# Design review: a minibinder against a MarR-type protein

The surface this binder covers is largely helical, with aromatic and aliphatic side chains along it and charged residues and loops around it. It belongs to an HTH marR-type domain-containing protein from Actinomycetes. Each outcome is judged from the interface of a predicted structure, so both are computed, not measured.

Target sequence: MTKRADDALATSWHELMARYNRLVCRLDRELQAEHGLTSSEFEVLQQLRGSDESLSMSRLGEHAHLTQSALSRLVSKLEAAGLVSRAMCADDRRSVRVCITPAGTERFDAARPTQRAILRDESSECATAAEGLLLPRP

Starting binder, 66 residues: MDRIERLFKKFYDFLSEKVKDNPELQRILDDAYDAMLRAYDKYDGKSKYAMYIFGKESKPVYDYLQ

Here is the predicted structure of the unmutated complex.
Amino acid sequence: MTKRADDALATSWHELMARYNRLVCRLDRELQAEHGLTSSEFEVLQQLRGSDESLSMSRLGEHAHLTQSALSRLVSKLEAAGLVSRAMCADDRRSVRVCITPAGTERFDAARPTQRAILRDESSECATAAEGLLLPRP
Amino acid sequence: MDRIERLFKKFYDFLSEKVKDNPELQRILDDAYDAMLRAYDKYDGKSKYAMYIFGKESKPVYDYLQ
């Protein structure tokens, strides 16, 4: 790969990350304003909503891509709001399990269209930029 | 391999070279790439959601390389 190809790839990656940062900022603002959720809280509810049963804190952290300490604080906030519940299960005390409550399900279901609309509203500019990245420059 | 998959492979190879001396960041990048591929395979609007997942998972690599 030539230096020019490396420079173009670095520029394109910076643009991808700039778009991601704007998207996260928009998600946090709009989800908070309309549904009282951060994007991280939404992701936790999404993982729990998609499960037939509770999830361990370890598995939930993997799916939400959060450290256990960050997850613990976030789950505590959701529990205080009545959106999730810590169920002690499995084998006694090796792991804390978390399940979504009916109120959490309602909150997630109400927020999901907003989040999907933001993701669907991807920039046409971004699609154009991605296409440009796939075509090497002369 | 389709065009979008080739693009993400180029990003992965480029970033992997940049963090080759940092095992923790290499692991984060590997995980981000794997998560992106799974997202790309499973969801409608494949490129946009896969891009979101890759951005989310690779953020520490991006912050390091700033």

At the start, binder helix 1 lies against target Leu9, Trp13 and the loop holding Leu133 and Leu134. Binder helix 3 runs along the target from Trp13 to Leu27, also reaching His65 and Leu119. Each mutant is made from the working design, the best so far, and is compared with it.

## The His65 loop and the surface around target Tyr20

The first mutant is M51L/E57Y. Binder Met51 rests on target Cys126, and binder Glu57 hydrogen-bonds to target His65. This mutant is predicted to bind more weakly than the starting design, which is retained. It cannot be placed reliably on the target, so there are no contacts to explain the loss.

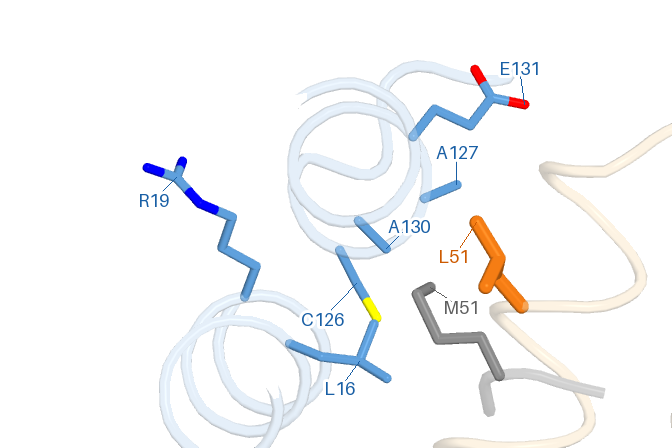
M51L near target Leu16, Arg19 and Cys126, with the old side chain gray, the new one orange and target residues blue. Each close-up shows one of several predicted models, with close polar atoms joined by dashes; some don't hold up in repeat predictions, and the text doesn't count them.

F8Y/E57Y pairs the same edit beside target His65 with one at binder Phe8, which only grazes target Leu16. This binder should, by prediction, hold the target more avidly, and it becomes the working design. Binder Tyr8 settles against target Leu16, binder Tyr57 leans on target His65 without the hydrogen bond, and binder Met51 reaches target Tyr20. Fuller packing may explain the gain, though neither tyrosine is tested alone.

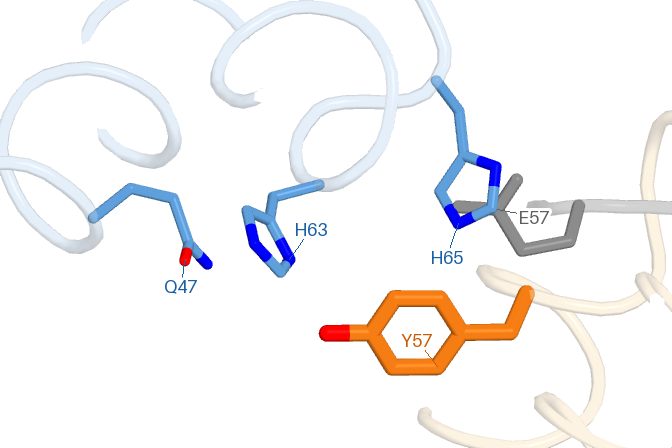
E57Y beside target Gln47, His63 and His65.

Y8F/K48F takes the hydroxyl off binder Tyr8, on target Leu16, and replaces binder Lys48, which lies against target Glu122. The pair is predicted to be unfavorable for binding and is dropped. Binder Phe48 spreads over target Leu23, Leu119, Glu122, Ser123 and Cys126, but the binder shifts and its Phe8 has no stable partner. Contacts with target Leu9, Tyr20 and Glu43 are lost, so the new packing may come at the expense of the overall fit.

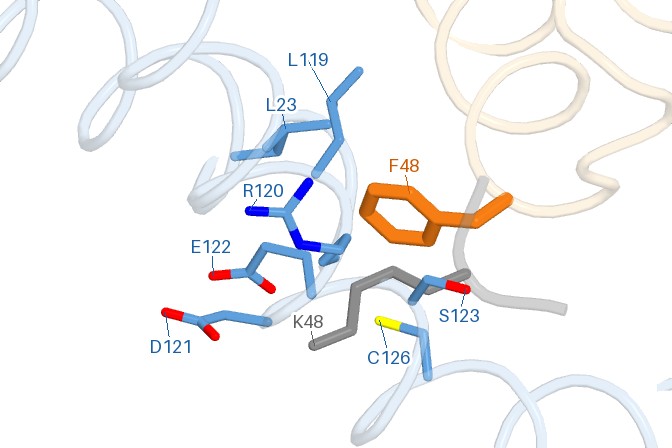
K48F among target Leu23, Leu119, Glu122 and Cys126.

F54L/K56Q changes binder Phe54, in light contact with target Trp13 and Leu16, and binder Lys56, which lies on target Tyr20 and forms a salt bridge with Glu43. The computed result is a large loss in affinity, and the working design stands. No dependable binding mode emerges. Glutamine cannot supply the charge that pairs with target Glu43, a plausible cause, although the missing ring at binder position 54 may also matter.

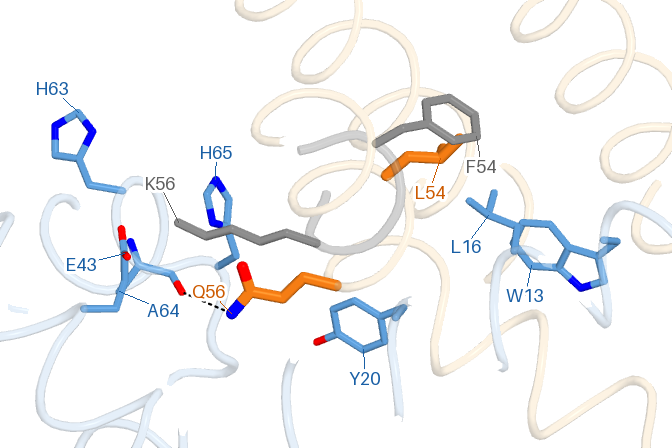
K56Q and F54L with target Trp13, Leu16, Tyr20 and Glu43.

## Around target Trp13 and Tyr20

In F11L/Q66L, the outgoing binder Phe11 spans target Leu9, Ser12, Trp13 and Leu16, while the binder's terminal Gln66 just brushes target His14. The thing to know is that the modelled interaction stays about as strong, and the edits are not carried forward. Binder Leu11 keeps only target Trp13, and binder Leu66 remains marginal. Binder Leu7 leaves target Leu133, but binder Phe54 closes onto target Leu16, perhaps compensating for the smaller side chain.

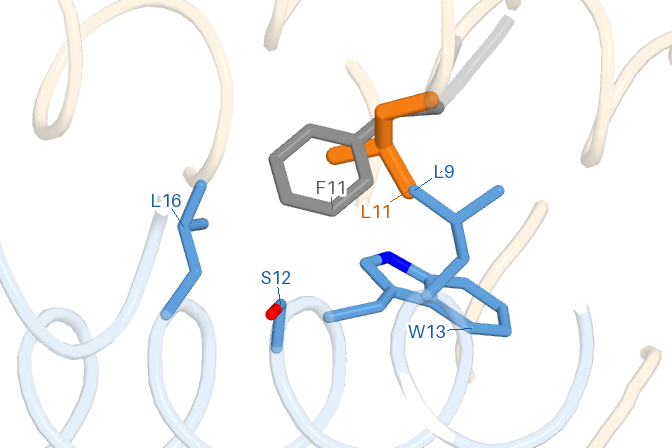
F11L against target Leu9, Ser12, Trp13 and Leu16.

Y52V/Y62I replaces two tyrosines on helix 3. Binder Tyr52 sits among target Tyr20, Leu23, Leu27 and Leu119, and binder Tyr62 covers target Trp13, His14 and Met17, hydrogen-bonding to the histidine. With these edits in place, the binder is predicted to fall far short of the working design, and it is set aside. Its placement is uncertain. Short, branched side chains probably cannot fill the space of these rings, and they suit a helix only moderately.

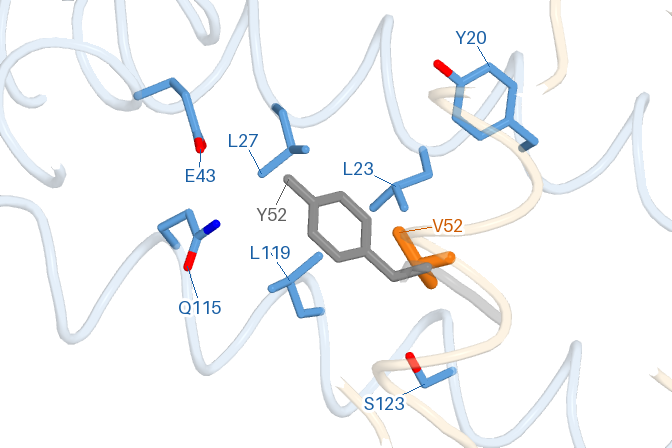
Y52V among target Tyr20, Leu23, Leu27 and Leu119.

Next is L15R/L65T, at two binder leucines that both touch target Trp13. This mutant is expected to bind far more weakly than the working design and is discarded. The model finds no convincing arrangement for it. A charged arginine and a small polar threonine likely make a poor cover for the tryptophan's broad hydrophobic face.

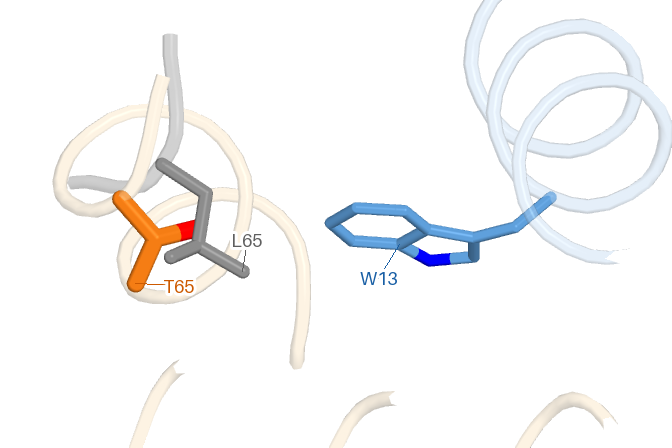
L65T beside target Trp13, with the mutant laid onto the earlier design's pose.

F54W/K56R returns to binder Phe54, at the fringe of target Trp13 and Leu16, and binder Lys56, the partner of target Tyr20 and Glu43. This binder should bind more avidly according to the model, and both edits join the working design. Binder Arg56 still touches both partners and hydrogen-bonds to the backbone of target Ala64, though the salt bridge is not seen here. Binder Trp54 only skims target Trp13, Leu16 and Met17. Binder Lys48 gains target Leu23 but approaches the like-charged target Arg26. Arginine's reach and extra hydrogen-bond donors may account for the gain, but the tryptophan could share in it.

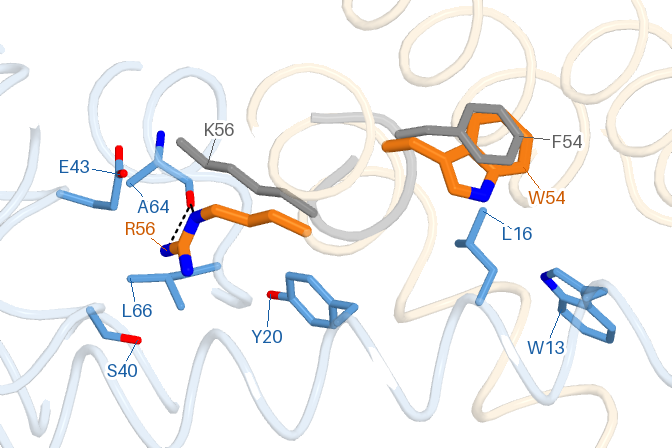
K56R and F54W with target Trp13, Leu16, Tyr20, Glu43 and Ala64.

R3M/Y62M alters binder Arg3, against target Pro136, and binder Tyr62, over target Trp13, His14 and Met17. The pair is computed to be unfavorable for binding and is not kept. Binder Met3 finds target Leu135, while binder Met62 holds only target Trp13. Binder Phe14 and Leu65 lose target Ala10 and Trp13, respectively. New contacts with target Ala129 and Ala130 apparently do not replace the tyrosine's ring and hydrogen bond.

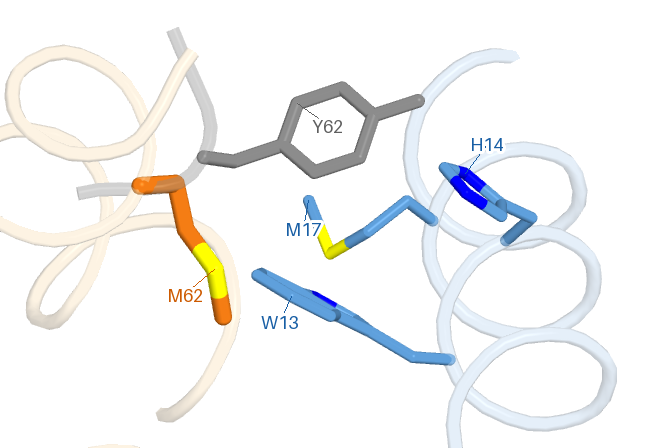
Y62M beside target Trp13, His14 and Met17.

M51W/R56V edits binder Met51, now nestled among target Leu16, Arg19, Tyr20 and Leu23, and binder Arg56, which links target Tyr20, Glu43 and Ala64. The prediction is a large loss in affinity, leaving the working design unchanged. No trustworthy complex results. Tryptophan may be too bulky where flexible methionine fits, and valine cannot make arginine's polar contacts.

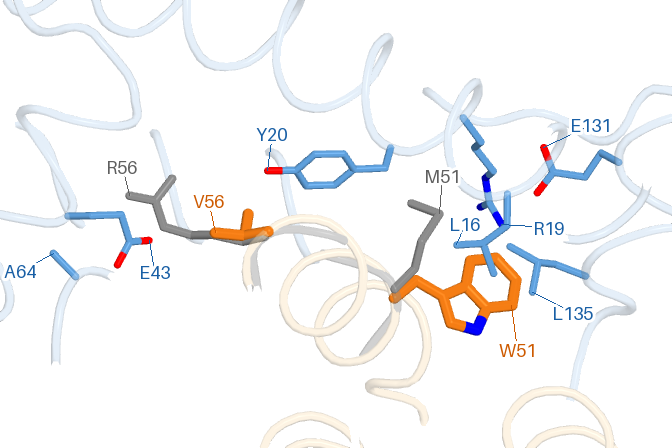
M51W and R56V laid onto the earlier design's pose, with target Leu16, Arg19, Tyr20, Glu43 and Ala64.

M51H/Y52W changes the same methionine and its binder neighbor Tyr52, which lies among target Tyr20, Leu23, Leu27 and Leu119 and now hydrogen-bonds to Glu43. The main point is that this pair greatly weakens the predicted interaction, so it is dropped. Binder His51 makes no lasting contact. Binder Trp52 keeps the hydrophobic partners but lacks the hydrogen bond, and binder Lys48 comes away from target Leu23 and Leu119. The lost packing seems to outweigh new hydrogen bonds from binder Tyr49 and Tyr57.

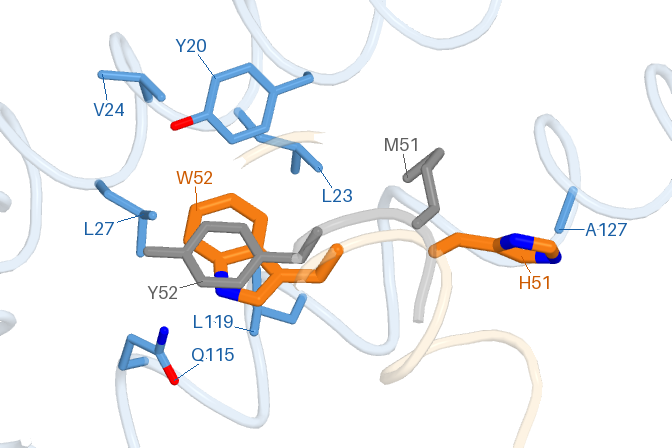
Y52W and M51H near target Tyr20, Leu23, Leu27 and Leu119.

R3L/G55I replaces binder Arg3, on target Pro136, and binder Gly55, which lies just at the edge of target Met17 and Tyr20. With these edits, the binder is expected to underperform the working design by a wide margin, and neither is kept. Its position on the target is unresolved. Glycine may let helix 3 approach more closely than an isoleucine would allow.

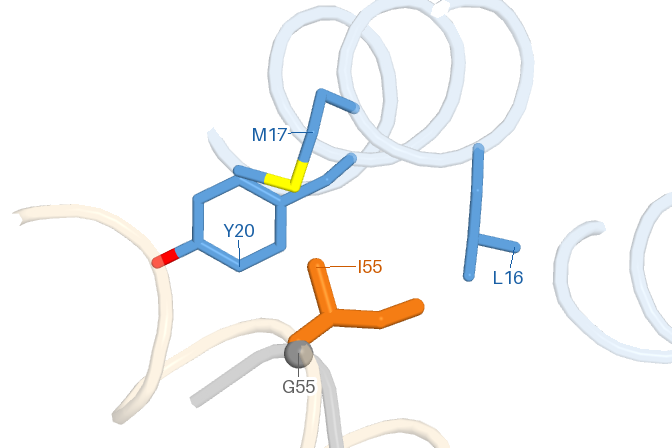
G55I facing target Leu16, Met17 and Tyr20.

## Binder helix 1 and the target's C-terminal loop

L7A/W54L shrinks two lightly engaged binder residues: Leu7, near target Leu134, and Trp54, near target Trp13, Leu16 and Met17. This mutant is predicted to bind more weakly, and the working design stays. Both new side chains meet target Leu134 as the binder shifts, while binder Tyr8 loses target Leu16 and binder Lys10 and Phe11 lose target Leu9. The larger residues may help seat the helices despite their slight direct contact.

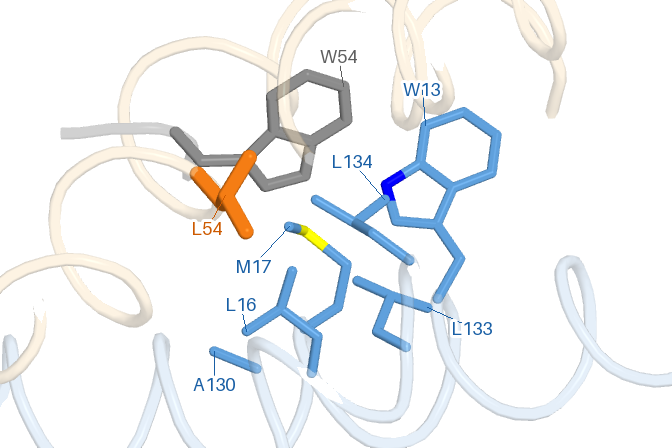
W54L with target Trp13, Leu16, Met17 and Leu134.

K10A/D44G removes two binder charges: Lys10, against target Leu9, and Asp44, a loop residue with no consistent target contact. The binder is expected to bind more avidly, and this becomes the working design. Binder Ala10 keeps target Leu9, and binder Leu7, Tyr8 and Met51 gain target Leu135, Ala130 and Ala129, respectively. Binder Lys48 is no longer close to target Arg26. Alanine favors a helix and suits a leucine neighbor, and glycine may relax the loop, but the contacts at the edited sites do not explain the gain.

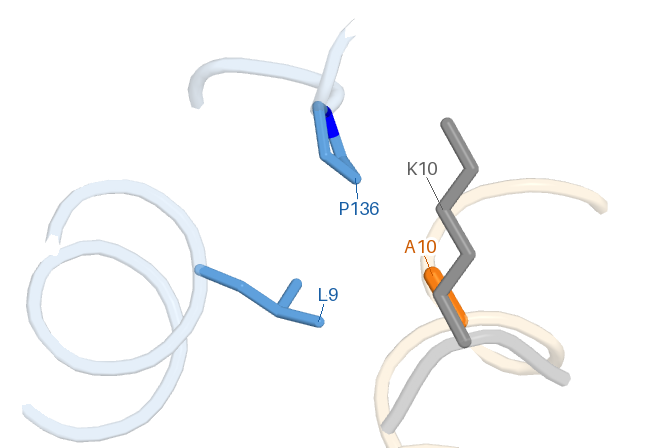
K10A near target Leu9 and Pro136.

L7F/Y57S changes binder Leu7, on target Leu133 and Leu135, and binder Tyr57, which now both touches and hydrogen-bonds to target His65. The model rates this pair unfavorable for binding, and it is left behind. Binder Phe7 switches to target Leu16, Ala130 and Leu134, while binder Ser57 preserves both interactions with the histidine. The contacts give no clear cause, though serine offers much less surface than a ring.

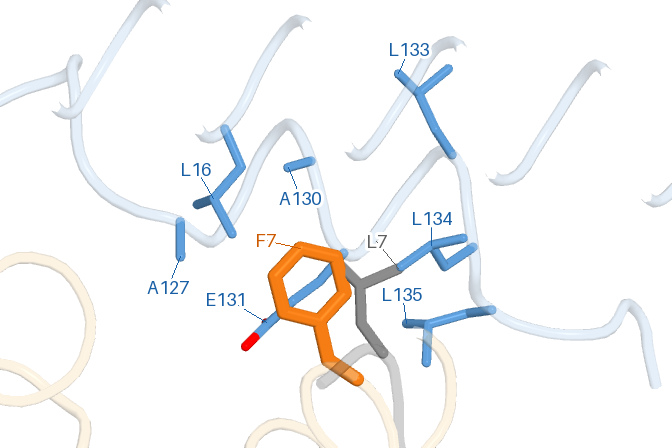
L7F among target Leu16, Ala130, Leu133, Leu134 and Leu135.

## Along binder helix 3 and the rim at target Leu119

Y49E/Y57V replaces binder Tyr49, which lies across target Arg116, Leu119 and Arg120 and hydrogen-bonds to Arg116, together with binder Tyr57 on target His65. The modelled result is a loss in affinity, so both tyrosines stay. Binder Glu49 keeps target Leu119 and forms a salt bridge with Arg120, but gives up Arg116. Binder Val57 touches the histidine without a hydrogen bond, and the backbone bond between binder Lys48 and target Leu119 disappears. A charge pair seems a poor exchange for these interactions.

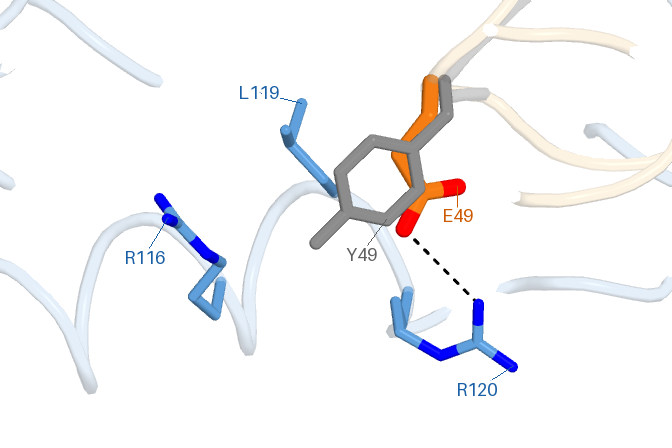
Y49E beside target Arg116, Leu119 and Arg120.

G55K/Y62L revisits binder Gly55, close to target Met17 and Tyr20, and binder Tyr62, on target Trp13, His14 and Met17. What matters is that the predicted interaction becomes much weaker, and the mutant is discarded. It has no reliable docked position. Lysine may crowd the gap between the helices, and leucine cannot hydrogen-bond to target His14. Either inference fits the earlier mutants at these positions.

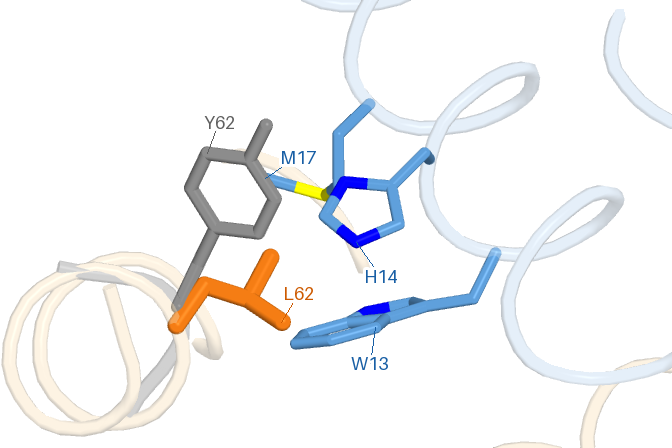
Y62L laid onto the earlier design's pose, beside target Trp13, His14 and Met17.

L15E/S47I edits binder Leu15, against target Trp13, and the binder loop residue Ser47, which grazes target Leu119, Thr128 and Ala129. With both in place, the binder falls far below the working design in predicted binding and is not retained. The model cannot settle on a complex. As with the earlier arginine, a charge beside target Trp13 is a likely liability, though isoleucine could also disturb the loop.

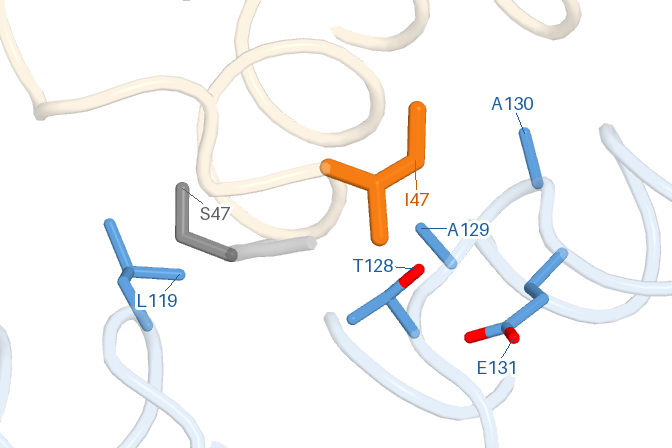
S47I laid onto the earlier design's pose, near target Leu119, Thr128 and Ala129.

K48L/Y57R changes binder Lys48, which touches target Leu23 and Leu119 and shares a backbone hydrogen bond with the latter, and binder Tyr57 on target His65. This mutant is predicted to bind more weakly and is dropped. Binder Arg57 keeps the histidine and adds a salt bridge and a backbone hydrogen bond to target Glu62. Binder Leu48 trades target Leu119 for Glu122, however, and the binder shifts, costing helix 1 contacts with target Asp6, Ala130 and Leu133. Local gains again appear to come at the expense of the wider fit.

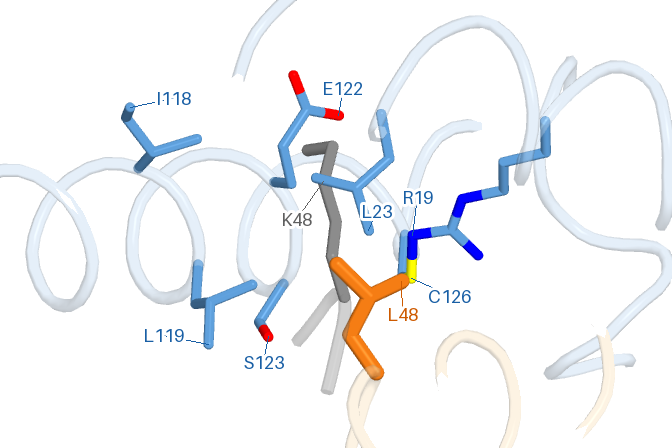
K48L near target Leu23, Leu119 and Glu122.

## The whole interface

The best design overall carries F8Y/K10A/D44G/F54W/K56R/E57Y. It is predicted to bind far better than the start, and its interface is modelled with confidence.

Final sequence: MDRIERLYKAFYDFLSEKVKDNPELQRILDDAYDAMLRAYDKYGGKSKYAMYIWGRYSKPVYDYLQ

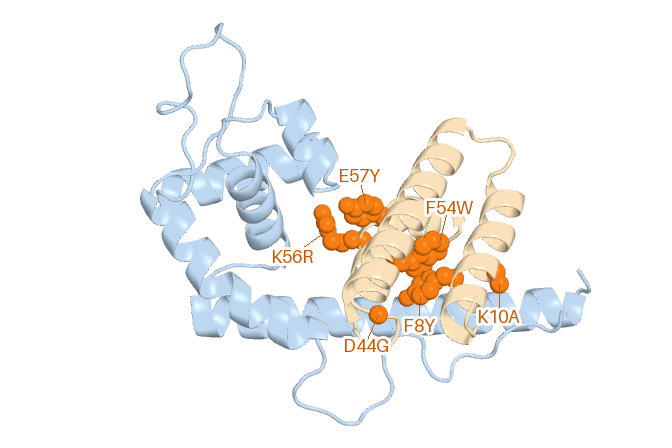
The final complex, with the target pale blue, the binder pale orange and side chains that differ from the start shown as orange spheres.

The predictions favor hydrophobic cover along the target helix from Leu9 to Leu27, although paired edits make each positional preference an inference. Binder Phe11, Leu15, Tyr62 and Leu65 surround target Trp13, with leucine apparently tolerated at position 11. Binder Ala10 and Phe14 cover target Leu9, and binder Tyr8 and Trp54 meet target Leu16. Around target Tyr20, the favored binder residues are a flexible methionine at 51, tyrosine at 52 and glycine at 55.

At the polar edges, the predictions favor side chains that both pack and hydrogen-bond. Binder tyrosines 49, 52, 57 and 62 pair with target Arg116, Glu43, His65 and His14, respectively. Binder position 56 suits a long, positive side chain, and in the final model its arginine forms a salt bridge with target Glu43 and bonds to the Ala64 backbone.

The predictions argue against charged or small polar residues beside target Trp13, bulk at binder position 55, and replacing these tyrosines. They also disfavor hydrophobic replacements for binder Lys48, which come with a shifted binder and lost contacts on helix 1.